A phenylalanine on one of the target's loops is the most distinctive residue of this site, because the starting nanobody meets its ring with both framework and CDR3 side chains. The target is a CREG-like beta-barrel domain-containing protein from a Candidatus Rokubacteria bacterium.

Target sequence: MSPPPAAPQPSYAERARKLVQLAPAGMLSTVSRRHAGHPFGSVMPYALDEQGTPLFLISAMAVHTQNLEADPRASLLVTPPDWSDNPLAGERVTLMGRAARVADDRQSVARAAYLDRHPEASQWADFGDFGFWWLEVADIYYVGGFGSMGWVTPAEYATARP

Starting nanobody sequence: QVQLVESGGGLVQAGDSLRLSCAASGLTFSNYIMGWFRQAPGREREFVASINWEGDKVYGTDSVKGRFAISRDNAKNTMYLQMNSLKPEDTAVYYCAARDVDLPVELKIYWGQGTQVTVSS

All structures and binding outcomes here come from computation, not measurement. Residues are numbered sequentially along each chain, not by an antibody scheme.

That phenylalanine is the target's Phe127, contacted by the binder's Phe37, Phe47, Arg99 and Ile109. On another target loop, Met61 lies against the binder's Ile33, Asn52 and Tyr59. Each step makes one mutation in the baseline, the best design so far.

## Step 1: Leu107

L107I, in CDR3, is predicted to have essentially no effect on binding. Leucine has no steady contact here, whereas isoleucine rests against the target's Trp124, and the binder's Tyr59 picks up the target's Gly128. A new contact need not mean a better design, and the baseline keeps leucine.

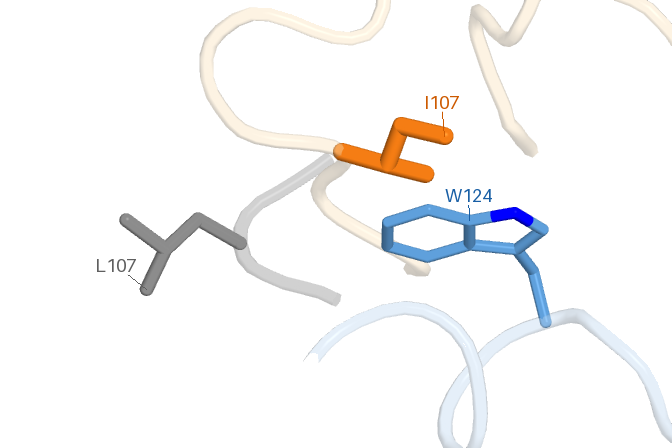
L107I near the target's Trp124, with the old binder laid onto the new pose; the old side chain is gray, the new one orange and target residues blue. Dashes in these pictures mark polar contacts in a single prediction; a bond that most other predictions lack is treated as absent in the text.

## Step 2: Ile51

The complex bearing I51W, in CDR2, is likely looser than the baseline's. Isoleucine only grazes the target's Met61, and the tryptophan variant cannot be placed reliably on the target. This position usually faces a nanobody's core, so the large ring may disturb the support for CDR2. Isoleucine stays.

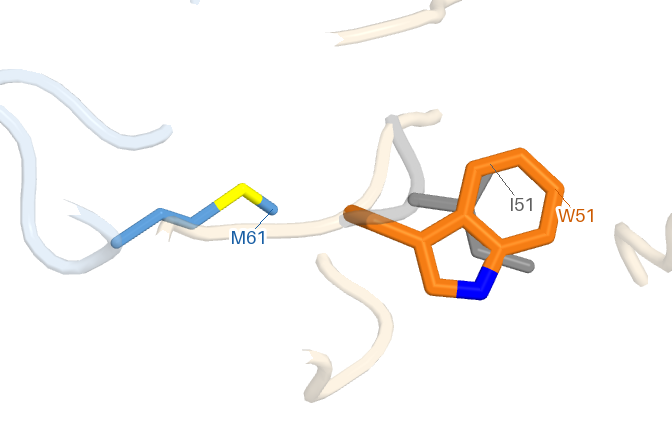
I51W near the target's Met61, with the variant laid onto the earlier design's pose.

## Step 3: Arg99

With R99Y, in CDR3, the baseline is predicted to be far outperformed. Arginine lies against the target's Phe127 and Phe130 and forms a salt bridge with Asp129. Tyrosine contacts the same residues, now both packing against Asp129 and hydrogen bonding to it. The binder's Val101 also gains the target's Ser59 and Phe130, and its Tyr59 gains Gly128.

A phenol plausibly suits this patch because it offers a ring to the phenylalanines and a hydroxyl to the carboxylate. R99Y enters the baseline.

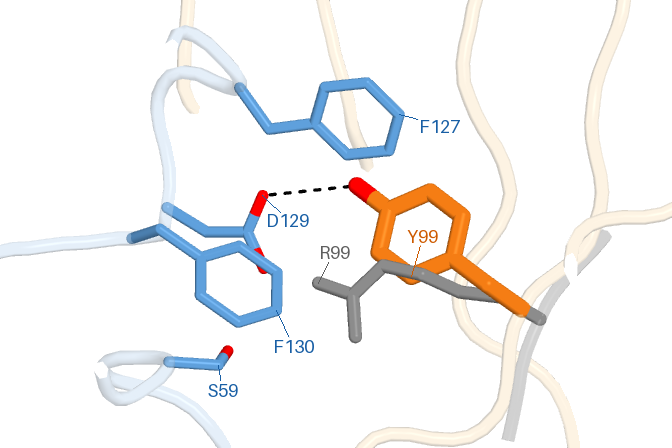
R99Y with the target's Ser59, Phe127, Asp129 and Phe130.

## Step 4: Ile51

The model's verdict on I51P is severely impaired binding. Proline brushes the target's Met61 just as isoleucine does. The binder's Trp53 gains a hydrogen bond to the Met61 backbone, while its Tyr59 loses the target's Gly128. These shifts hardly explain so large a drop; proline may distort the strand leading into CDR2. The mutation is dropped.

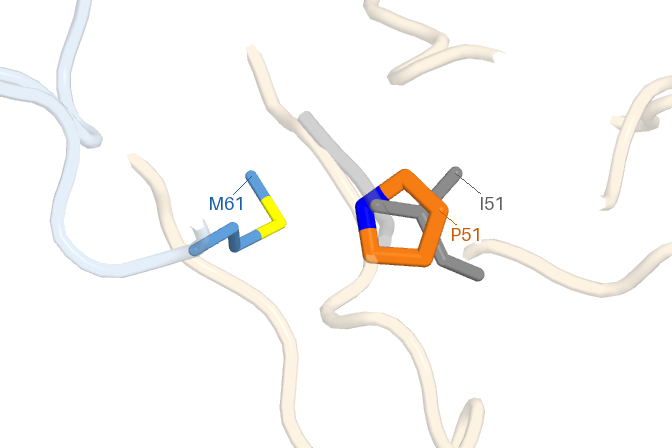
I51P beside the target's Met61.

## Step 5: Ile33

I33Y, in CDR1, weakens predicted binding. Tyrosine keeps isoleucine's contact with the target's Met61 and adds a hydrogen bond to its backbone, but the binder's Tyr99 and Leu107 both lose the target's Phe130. The larger side chain may keep CDR3 from settling, at a cost the new bond cannot repay. The baseline is unchanged.

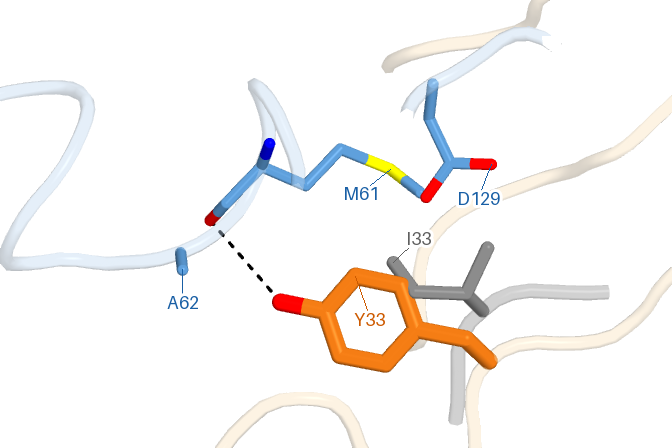
I33Y with the target's Met61, Ala62 and Asp129.

## Step 6: Tyr99

With Y99V, the complex is likely much looser than the baseline's. Tyrosine spans the target's Phe127, Asp129 and Phe130, whereas the valine variant yields no dependable binding arrangement. Valine is presumably too short to bridge this patch, and it offers the carboxylate no partner. Tyrosine stays.

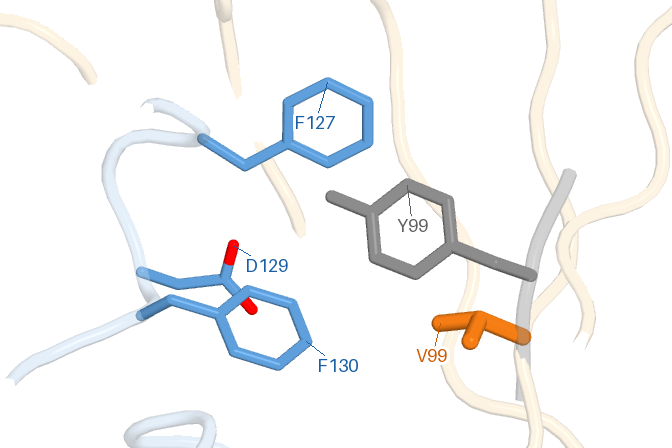
Y99V with the target's Phe127, Asp129 and Phe130.

## Step 7: Tyr99

If Y99W goes ahead, the baseline is expected to be the better binder, so tyrosine is kept. Tryptophan holds on to the target's Phe127 but gives up Asp129 and Phe130. Elsewhere, the binder's Val101 loses Phe130, its Trp111 loses Phe127, and its Asp102 loses a hydrogen bond to the target's Val63 backbone. Being aromatic is apparently not enough: ring size and the placement of the hydrogen bond donor seem to matter too.

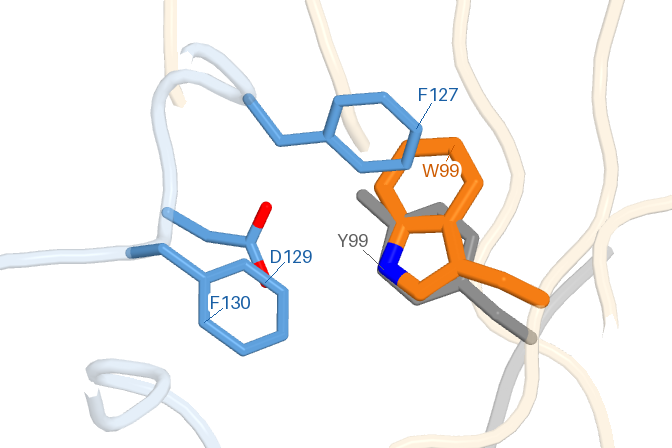
Y99W with the target's Phe127, Asp129 and Phe130.

## Step 8: Asp56

For D56R, in CDR2, the model reports improved binding. Aspartate has no lasting contact with the target. Arginine forms a salt bridge with the target's Glu69, hydrogen bonds to its Ala60 backbone and lies along Met61. A long, positive side chain plausibly suits an acidic spot that a short, negative one cannot use.

The binder's Val58 also gains the target's Met61 and Asp129, while its Tyr59 loses Gly128 and Asp129, and its Asp102 loses the bond to Val63. D56R joins R99Y in the baseline.

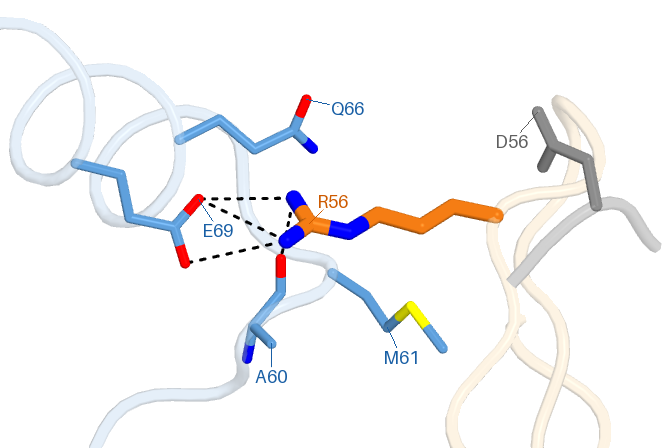
D56R with the target's Ala60, Met61, Gln66 and Glu69.

## Step 9: Glu106

E106N, in CDR3, leaves predicted binding about the same. Glutamate sits against the target's Glu120 and Trp124, and the shorter, neutral asparagine keeps only Glu120. Either the lost contact is worth little, or removing a negative charge beside Glu120 offsets it. Glutamate is retained.

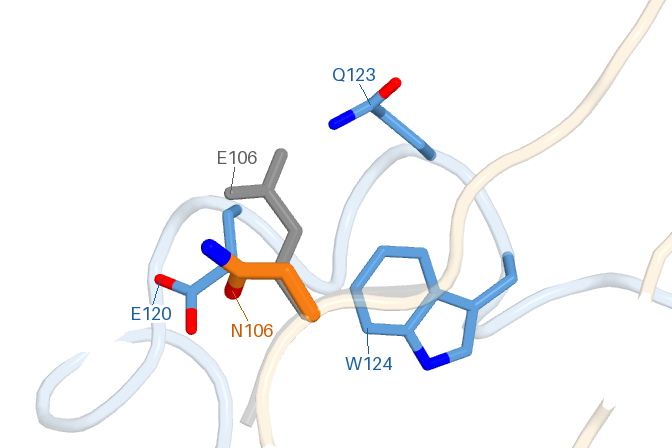
E106N with the target's Glu120, Gln123 and Trp124.

## Step 10: Arg56

The complex carrying R56T is likely looser than the baseline's. Threonine merely skims the target's Met61 and Gln66, forfeiting the Glu69 salt bridge and the Ala60 hydrogen bond. The binder's Glu106 also loses the target's Glu120. This suggests that arginine contributes through its own reach and charge, beyond simply replacing an acid. It stays.

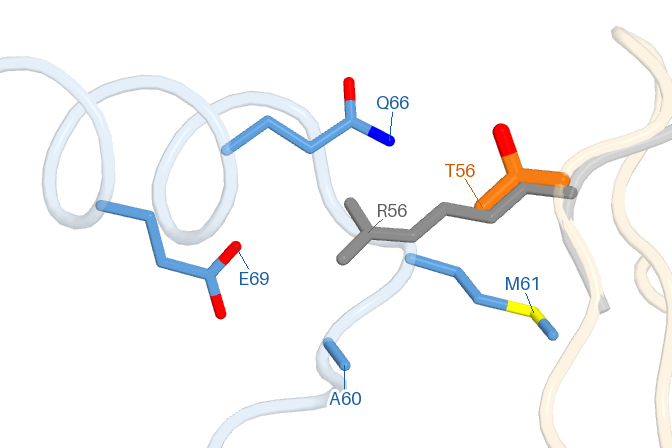
R56T with the target's Ala60, Met61, Gln66 and Glu69.

## Step 11: Val105

With V105T, in CDR3, the baseline is predicted to be roughly matched. Valine makes glancing contact with the target's Pro45, Glu120 and Trp124, and threonine with Pro45 alone. The binder's Asn52 gains a hydrogen bond to the target's Met61 backbone. So loosely engaged a position seems to tolerate a hydroxyl in place of a methyl. Valine remains.

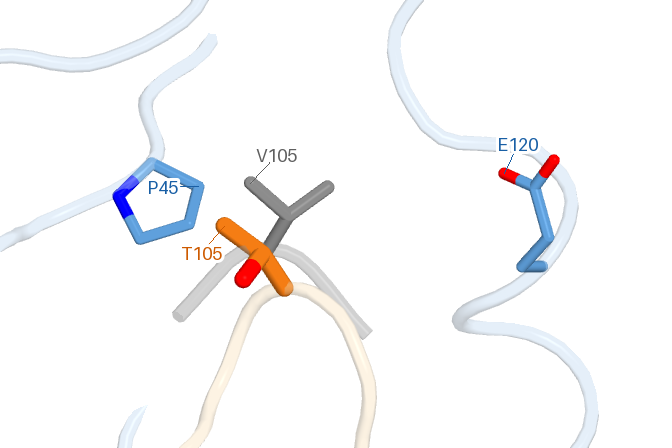
V105T with the target's Pro45 and Glu120.

## Step 12: Lys57

The computed result for K57T, in CDR2, is essentially unaltered binding. Both side chains only brush the target's Met61, and the binder's Glu106 slips off the target's Glu120 at no evident cost. Positive charge appears dispensable here, unlike at neighboring position 56. The mutation is not carried forward.

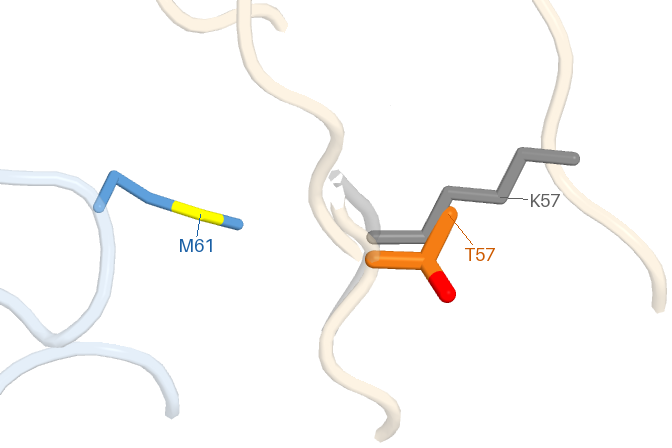
K57T beside the target's Met61.

## Step 13: Trp53

W53V, in CDR2, has no appreciable effect on predicted binding. Tryptophan grazes the target's Met61, valine makes no consistent contact, and the binder's Glu106 again loses the target's Glu120. Despite its size, the ring seems to contribute little. The baseline stands.

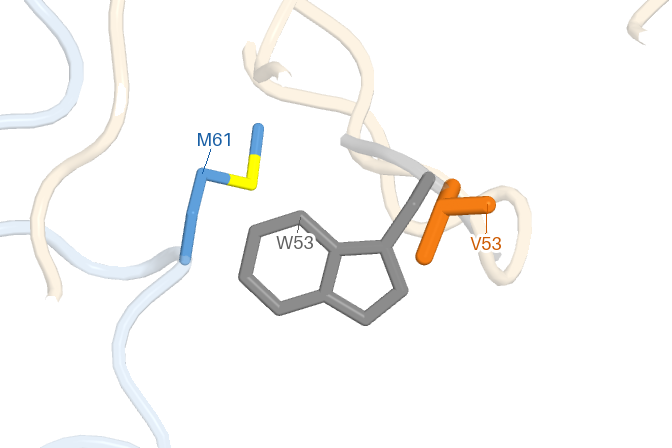
W53V near the target's Met61.

## Step 14: Ser50

The complex with S50Q, in CDR2, is likely far looser than the baseline's. Serine lightly touches the target's Met61 and Asp129, and with glutamine the model finds no trustworthy placement for the binder. The space between those target residues may admit only a small side chain, so light contact need not mean spare room. Serine stays.

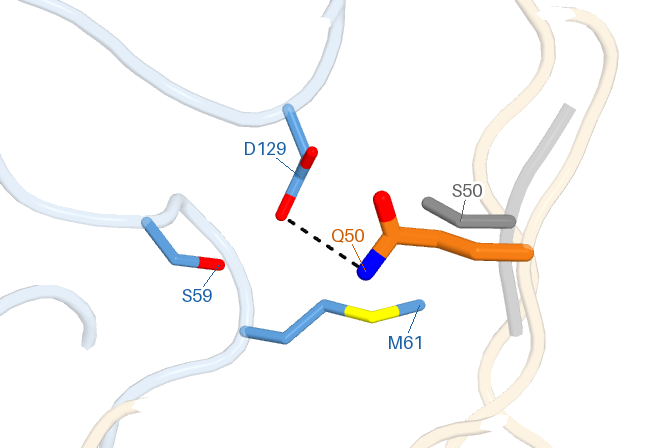
S50Q with the target's Ser59, Met61 and Asp129.

## Step 15: Ile33

If I33V is made, the baseline is expected to be outperformed. Valine contacts the target's Met61 as isoleucine does, and the gains appear in CDR3. The binder's Val101 reaches Met61, while its Asp102 meets the target's Ala62 and regains the hydrogen bond to the Val63 backbone. Trimming one carbon may let CDR3 sit closer, which also fits the predicted loss with the bulkier tyrosine. I33V is carried forward.

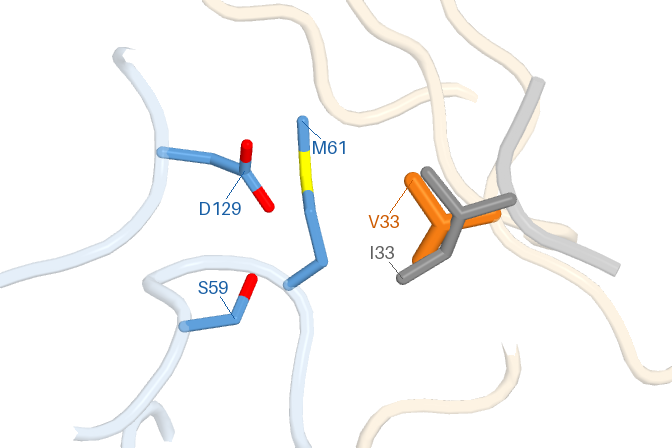
I33V with the target's Ser59, Met61 and Asp129.

## Step 16: Tyr99

For the reversion Y99R, the model gives greatly impaired binding. Arginine still touches the target's Phe127 and Phe130 and restores the salt bridge with Asp129. However, the binder's Val101 loses the target's Met61 and Phe130, and its Asp102 loses Ala62. As in step 3, tyrosine seems to help seat the neighboring CDR3 residues, and it is retained.

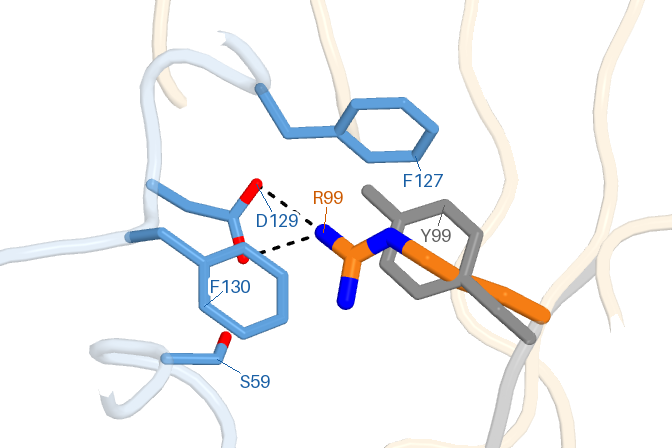
Y99R with the target's Ser59, Phe127, Asp129 and Phe130.

## Step 17: Trp53

W53Y makes no real difference to predicted binding. Tryptophan's faint contact with the target's Met61 disappears, and tyrosine forms no stable replacement. As with valine, the result suggests a peripheral position. The baseline keeps tryptophan.

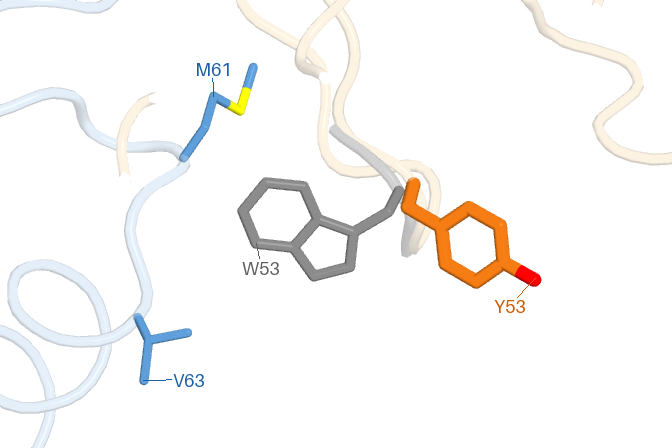
W53Y with the target's Met61 and Val63.

## What the target wants

The best design combines I33V, D56R and R99Y. It is predicted to bind far better than the starting nanobody, with an interface modelled with confidence.

Final sequence: QVQLVESGGGLVQAGDSLRLSCAASGLTFSNYVMGWFRQAPGREREFVASINWEGRKVYGTDSVKGRFAISRDNAKNTMYLQMNSLKPEDTAVYYCAAYDVDLPVELKIYWGQGTQVTVSS

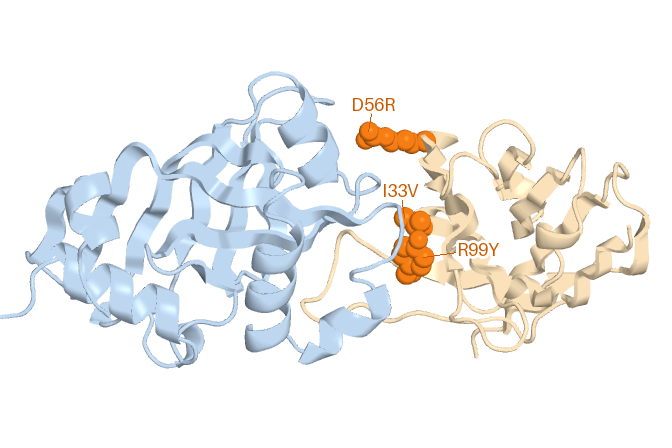
The whole final complex, with the target pale blue, the binder pale orange and the side chains that differ from the start as orange spheres.

At the target's Phe127, Asp129 and Phe130, the predictions favor a ring that also donates a well-placed hydrogen bond: tyrosine at binder position 99, ahead of arginine, valine or tryptophan. The binder's Phe37, Phe47, Ile109 and Trp111 complete the hydrophobic surround of Phe127, though they are not varied here.

Around the target's Met61, the predictions favor a compact hydrophobic valine at binder position 33, with the binder's Val101 and Asp102 lying close along that loop. Toward the target's Glu69, they favor the length and positive charge of arginine at position 56.

Binder positions 53, 57, 105, 106 and 107 tolerate the substitutions tried, without predicted gain. The changes to avoid are added bulk at 33 or 50, a short side chain at 56, and tryptophan or proline in place of Ile51.